# Designing a Minibinder Against a Colicin D Immunity Protein Domain

The target is a colicin D immunity protein domain-containing protein from Nocardiaceae.

Target sequence: MTKHQISVEAMLSQYRELIEAFVQEEISADDFETNFIRIFTNDKSQMPGSEFIILENLFFDVGDYVSDPVLRDSPEDLSGEQLRERAAVTYSKLFGLE

Starting binder: MEEEEEEEERKEEREEAKEKRRRAIQRYLDMLLNILDELEEAAPHNPEKLEEIEDLEELIEEAKARGGDKKEMRFLRRQVFEVYFEVKERKEEE

The two are predicted to dock like this:
Amino acid sequence: MTKHQISVEAMLSQYRELIEAFVQEEISADDFETNFIRIFTNDKSQMPGSEFIILENLFFDVGDYVSDPVLRDSPEDLSGEQLRERAAVTYSKLFGLE
Amino acid sequence: MEEEEEEEERKEEREEAKEKRRRAIQRYLDMLLNILDELEEAAPHNPEKLEEIEDLEELIEEAKARGGDKKEMRFLRRQVFEVYFEVKERKEEE
């Protein structure tokens, strides 16, 4: 295993439990949003590469999440269930061969 | 009267949601700036790279002022990552 791969795995370890908990409905979309943004924007172990880009895409999906359906005023806005679907795809891409 | 209070409350909630998105975008762009600051420390004797880093910092600050959009943010991140690998690769060879 290369130094790069070890560093990528260290980065990913910060997200695995959070994303898994959300996909499995153990935490709410609001809780996931808060925690994911906090980790992603303060992550000092970030490793440039395709794994980061996969996390970045989920970060942008989190940015599109709107908790209250009355507040959704754009076709790009995501419901909590749509965000969970995006998180499940992310989990599969990062951890699904495990 | 209750309808007016509910409508006003919904307007306040819309503004709070927009502000939350703006703050998250600002934090993301600040994260890119922090990466560039680290790279400046790692490449003190490479004026070409320092100039490239400074140009990227200016572009990121301009994106922050505009509120950022996804396409621009992906572009800036790609540029930051290219500099990151160039600096780290050279440092490992030394």

Structures and outcomes alike were computed, not measured: each effect reported here rests on how a structure prediction model judged the interface.

## Round 1: R27A

The R27A variant showed unchanged predicted binding to the target. Arg27 sat on the binder's first helix, where it packed against the target's Thr41. Ala27, much shorter and uncharged, still touched that threonine. The likely reason for the tie is that arginine's charge had no acidic partner here, so little was lost with it. The mutation was not carried forward, and the starting design remained the running best.

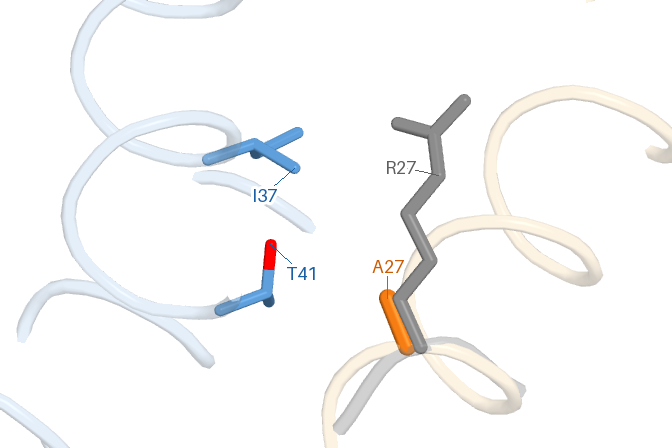
Close-up of R27A, with the old side chain in gray, the new one in orange and the target's Ile37 and Thr41 in blue. Throughout, dashed lines are the polar contacts of just the one model drawn; the text follows the consensus of the predictions, so the two can differ.

## Round 2: K18R

Consider K18R, which was predicted to leave binding alone. Lys18, also on the binder's first helix, had no lasting contact with the target. Arg18 kept the positive charge and came just close enough to graze the target's Asp73. Opposite charges should suit each other, but so slight a contact probably added little. The running best stayed as it was, with Lys18 in place.

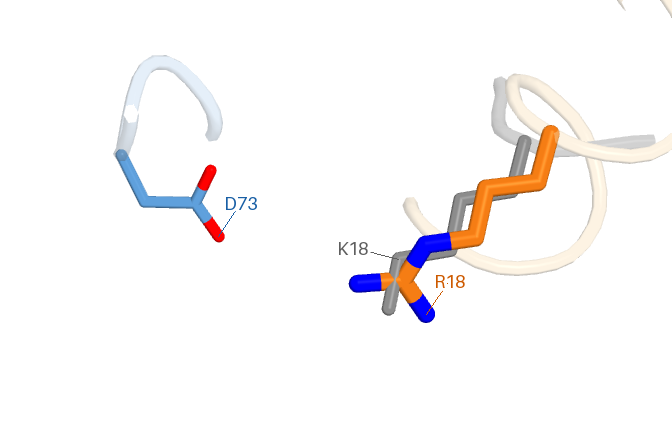
Close-up of K18R, with the target's Asp73 drawn.

## Round 3: E13A

Next came E13A, and the prediction was a binder likely on par with the running best. On the binder's first helix, Glu13 packed on the target's Leu71 but also sat near Asp68, another negative charge. Ala13 removed that like-charge pairing and kept only a light touch on Leu71. One inference is that the relief and the lost packing roughly cancelled. Glu13 was retained.

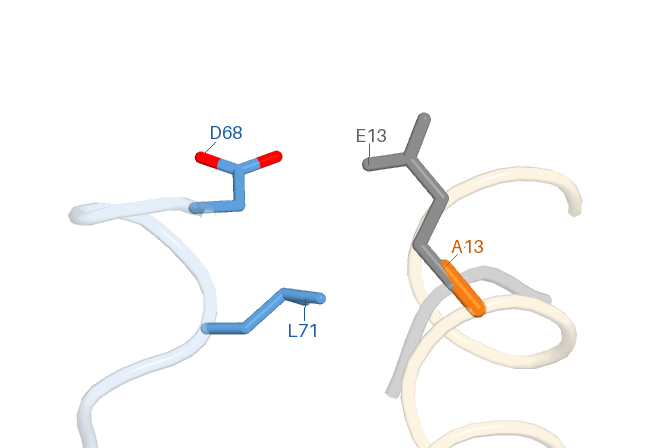
Close-up of E13A, with the target's Asp68 and Leu71 drawn.

## Round 4: K70L

The K70L variant showed greatly reduced predicted binding to the target. Lys70, on the binder's third helix, had done two jobs: it packed against the target's Phe60 and formed a salt bridge with Asp64. For Leu70 the model gave no placement reliable enough to read contacts from. Leucine is greasy but uncharged, so it could not have replaced the salt bridge, which probably contributed to the fall. The running best kept its lysine.

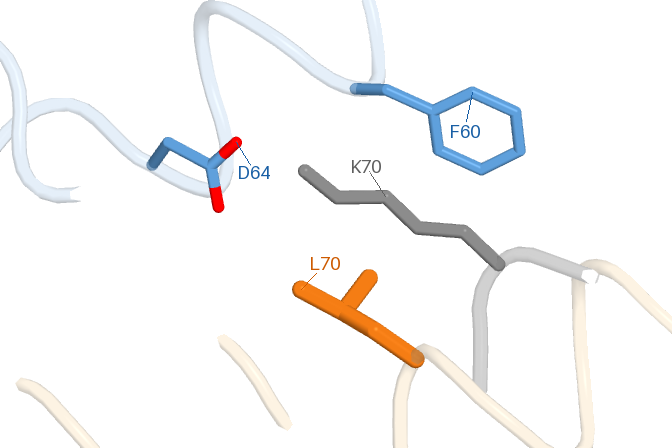
Close-up of K70L, with the target's Phe60 and Asp64 drawn.

## Round 5: R21V + F81Y

Consider R21V + F81Y, a pair predicted to worsen binding severely. On the first helix, the binder's Arg21 had hydrogen-bonded to the backbone of the target's Gly63 and formed a salt bridge with Asp77. On the third, Phe81 had packed on the target's Pro48 and Phe52. The model could not settle on a trustworthy arrangement for the double variant, so its new contacts are unknown. Valine cannot carry arginine's charge, which may have hurt, but the two mutations were never separated and the blame cannot be assigned. Neither was carried forward.

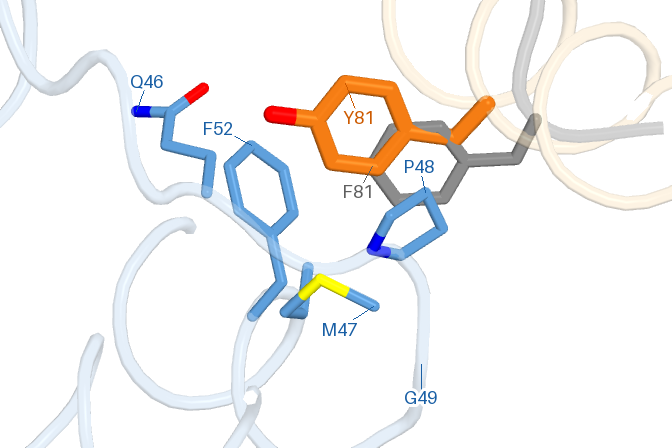
Close-up of F81Y, laid onto the earlier design's pose, with the target's Gln46, Met47, Pro48, Gly49 and Phe52 drawn.

## Round 6: R14N + R74Y

With R14N + R74Y, the prediction was a binder likely looser than the running best. Arg14, on the binder's first helix, had packed on the target's Leu71; Asn14 only brushed Asp73. Arg74, on the third helix, had held a salt bridge with the target's Glu56, a hydrogen bond to Asn57 and packing on Phe60. Tyr74 kept only packing against Glu56.

Elsewhere, the binder's Lys20 gained hydrogen bonds to the backbone of the target's Val62 and Tyr65, while Arg21 lost its bond to the backbone of Gly63. Tyrosine lacks the positive charge that had paired with Glu56, a plausible part of the cost, though the pair was tested only together. Both arginines stayed in the running best.

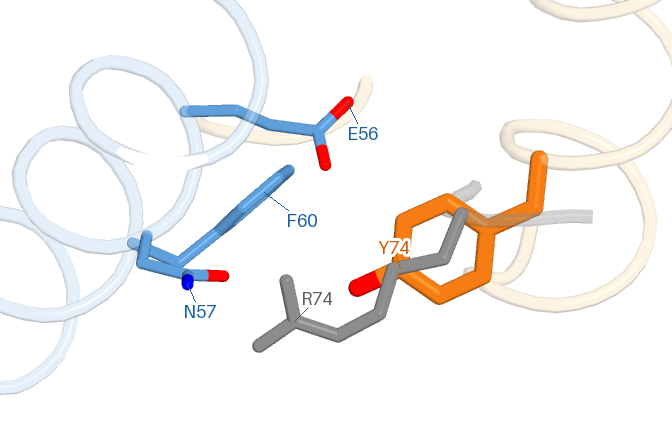
Close-up of R74Y, with the target's Glu56, Asn57 and Phe60 drawn.

## Round 7: F81W

The F81W variant showed improved predicted binding to the target. Phe81, on the binder's third helix, had packed on the target's Pro48 and Phe52. Trp81 kept both and added Gln46 and Met47. Tryptophan's larger aromatic surface probably allowed this wider coverage, and it came out ahead even though the binder's Ala24 lost its packing on the target's Phe59. F81W was carried forward, giving a new running best.

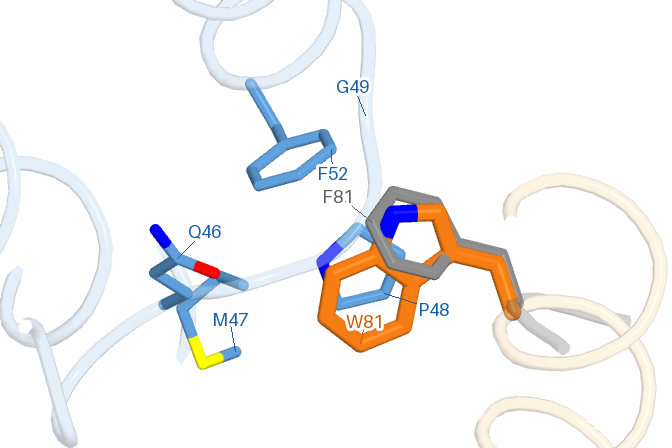
Close-up of F81W, with the target's Gln46, Met47, Pro48, Gly49 and Phe52 drawn.

## Round 8: R27L + Y84F

Consider R27L + Y84F, which was predicted to leave binding alone. Leu27 packed on the target's Thr41, just as Arg27 had. On the third helix, the binder's Tyr84 had touched the target's Met47 and Pro48, whereas Phe84 kept only Pro48. The binder's Arg21 also picked up a salt bridge with the target's Asp77. Perhaps neither the charge at 27 nor the hydroxyl at 84 mattered much, although a joint test could hide small opposing effects. Neither mutation was adopted.

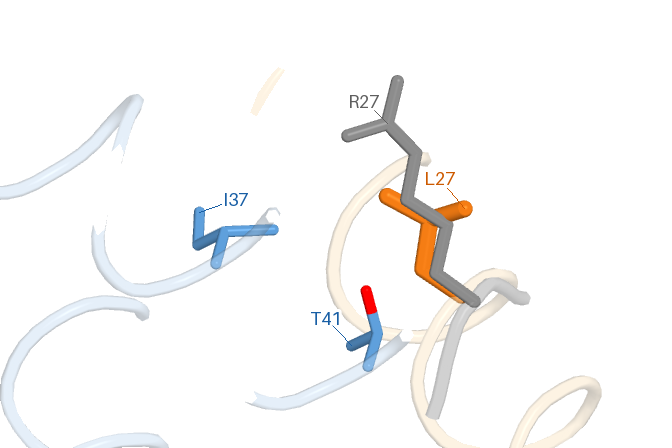
Close-up of R27L, with the target's Ile37 and Thr41 drawn.

## Round 9: I25Y

For I25Y, the prediction was a binder likely tighter than the running best. Ile25, on the binder's first helix, had made no steady contact with the target. Tyr25 packed on the target's Phe60. Nearby, the binder's Arg21 gained packing on Gly63 and a salt bridge with Asp77, and Ala24 regained Phe59. The likeliest reason is that a large aromatic side chain reached an aromatic patch that isoleucine had missed. I25Y joined F81W in the running best.

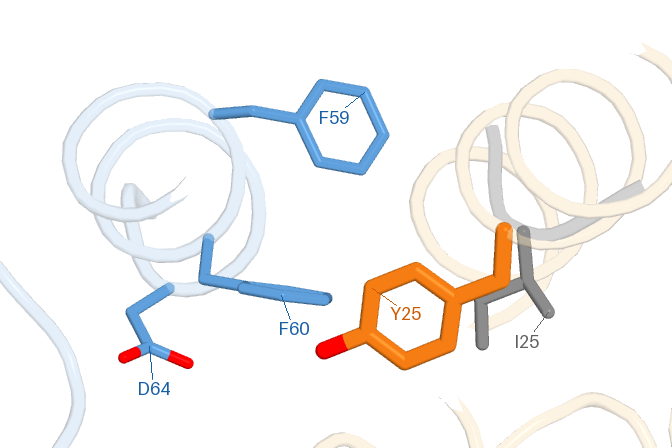
Close-up of I25Y, with the target's Phe59, Phe60 and Asp64 drawn.

## Round 10: Y28V

The Y28V variant showed greatly reduced predicted binding to the target. Tyr28, on the binder's first helix, had packed on the target's Phe40, Glu56, Phe59 and Phe60, with a hydrogen bond to Glu56. Val28 reached only Phe59 and Phe60. The binder's Arg21 and Arg27 also lost hydrogen bonds, to the backbone of Gly63 and to Thr41. A few packing contacts appeared elsewhere, evidently without making up the difference. Valine was probably too small to fill the space tyrosine had occupied. Tyr28 stayed.

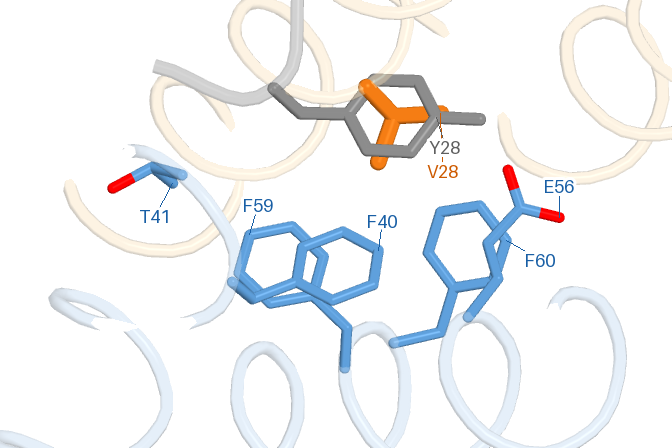
Close-up of Y28V, with the target's Phe40, Thr41, Glu56, Phe59 and Phe60 drawn.

## Round 11: K70A

Consider K70A, which was predicted to worsen binding. By this stage, the binder's Lys70 formed salt bridges with both Asp64 and Glu76 of the target while packing on Phe60. Ala70 still touched Phe60 but had no charge to offer the two acids. That loss is the probable cause, and it fits the earlier leucine result at this position. Lysine remained in the running best.

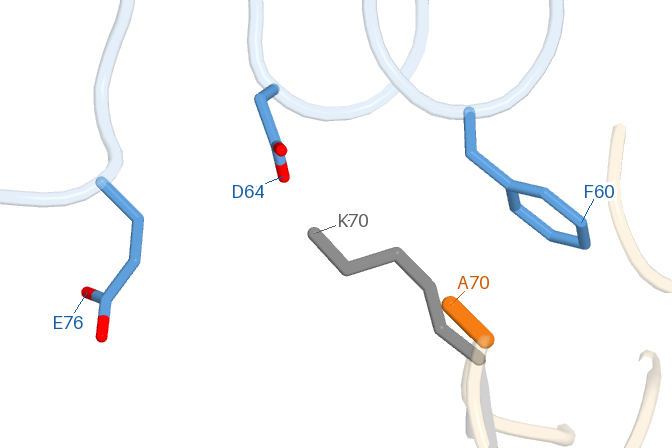
Close-up of K70A, with the target's Phe60, Asp64 and Glu76 drawn.

## Round 12: E13R

With E13R, the prediction was a binder likely on par with the running best. The mutation reversed the charge facing the target's Asp68: Glu13 had been a poor match, while Arg13 formed a salt bridge and still packed on Leu71. On paper that looks like a gain, and the contacts do not explain why none was predicted. Glu13 was kept.

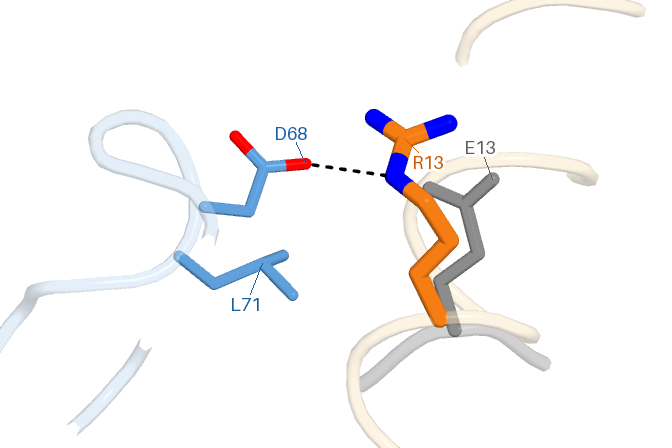
Close-up of E13R, with the target's Asp68 and Leu71 drawn.

## Round 13: Y28F + I35H

The Y28F + I35H variant showed improved predicted binding to the target. Phe28 gave up tyrosine's hydrogen bond to the target's Glu56 but kept all its packing on Phe40, Glu56, Phe59 and Phe60. Farther along the first helix, Ile35 had only grazed the target's Gln46; His35 packed on it and hydrogen-bonded to it. A polar side chain meeting a polar glutamine may have helped, but the pair was not separated, so neither mutation can claim the gain. Both were carried forward.

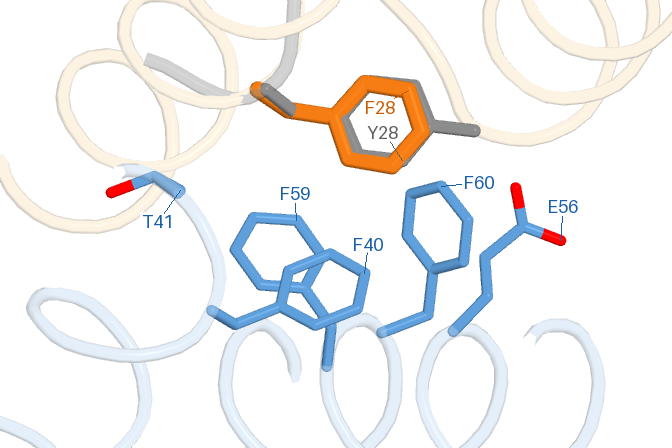
Close-up of Y28F, with the target's Phe40, Thr41, Glu56, Phe59 and Phe60 drawn.

## Round 14: W81N

Consider W81N, which was predicted to worsen binding. Trp81 had covered the target's Gln46, Met47, Pro48 and Phe52, while Asn81 held on to Pro48 alone. The binder's Arg77 gained packing on Glu56, apparently too little to compensate. Asparagine is small and polar, a likely mismatch for this largely nonpolar surface. The tryptophan stayed.

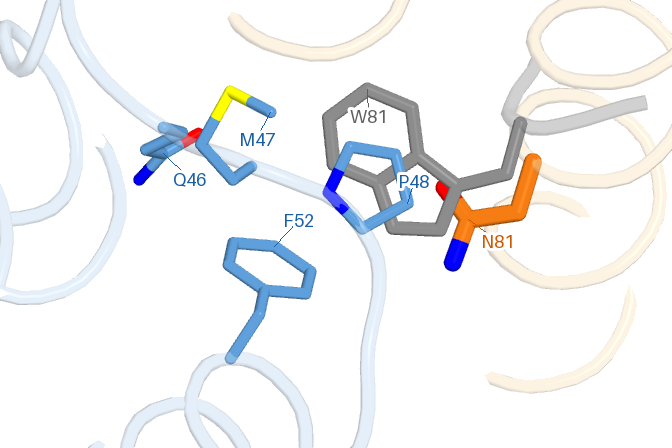
Close-up of W81N, with the target's Gln46, Met47, Pro48 and Phe52 drawn.

## Round 15: M1N

For M1N, the prediction was a binder likely on par with the running best. Residue 1 lay in the loop at the start of the binder, and neither Met1 nor Asn1 had a steady contact with the target. With nothing to gain or lose there, a tie is unsurprising. Met1 was kept.

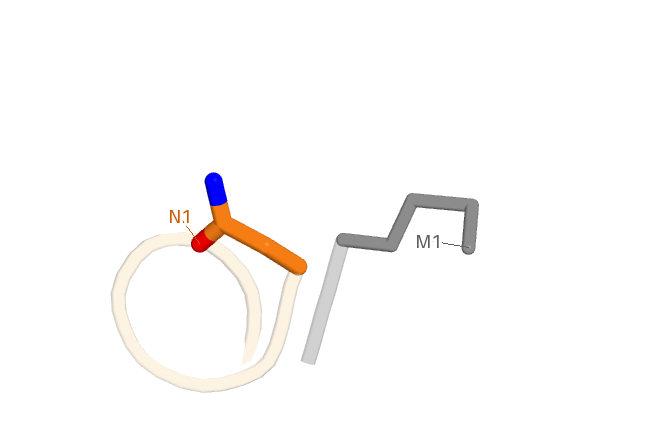
Close-up of M1N, with no target residue close enough to be drawn.

## Round 16: R27L

The R27L variant, this time on its own, showed unchanged predicted binding to the target. Leu27 packed on the target's Thr41 as Arg27 had, and the binder's Arg77 gained packing on Glu56. Arginine, alanine and leucine all kept the Thr41 contact, which probably explains why the choice mattered so little. Arg27 stayed.

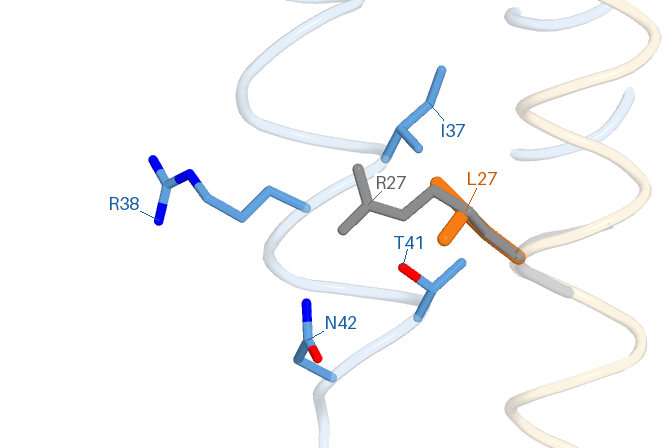
Close-up of R27L, with the target's Ile37, Arg38, Thr41 and Asn42 drawn.

## The final design

The overall best was the design from round 13, which carried F81W, I25Y, Y28F and I35H. It was predicted to bind far better than the starting design, and its modelled interface was confident.

Final binder: MEEEEEEEERKEEREEAKEKRRRAYQRFLDMLLNHLDELEEAAPHNPEKLEEIEDLEELIEEAKARGGDKKEMRFLRRQVWEVYFEVKERKEEE

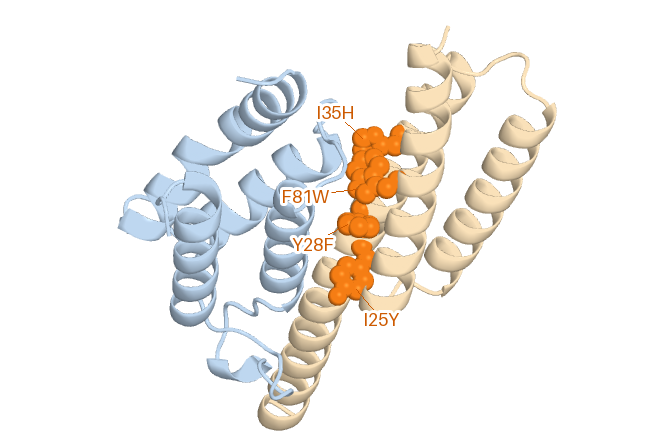
The whole final complex, with the target in pale blue, the binder in pale orange and the side chains that differ from the start as orange spheres.

## What this target wants from a binder

The predictions favor a broad aromatic side chain at binder position 81, over the target's Gln46, Met47, Pro48 and Phe52. Tryptophan outranked phenylalanine, and asparagine gave ground. They also favor aromatics facing the target's Phe59 and Phe60: tyrosine at 25, and tyrosine or phenylalanine at 28, where valine was a poor substitute. Whether phenylalanine at 28 is itself better than tyrosine remains open, as does the separate value of histidine at 35 beside Gln46.

Position 70 calls for lysine, which pairs with the target's Asp64 and Glu76 while packing on Phe60. Both uncharged replacements were predicted to weaken binding. Arginines at 21 and 74 also face acidic partners, Asp77 and Glu56, and keeping them looks prudent, though each was changed only alongside another residue.

Positions 13 and 27 tolerated quite different side chains, and positions 1 and 18 were indifferent to the single change tried at each. The main things to avoid are losing the positive charge at 70 and shrinking the aromatics at 28 and 81.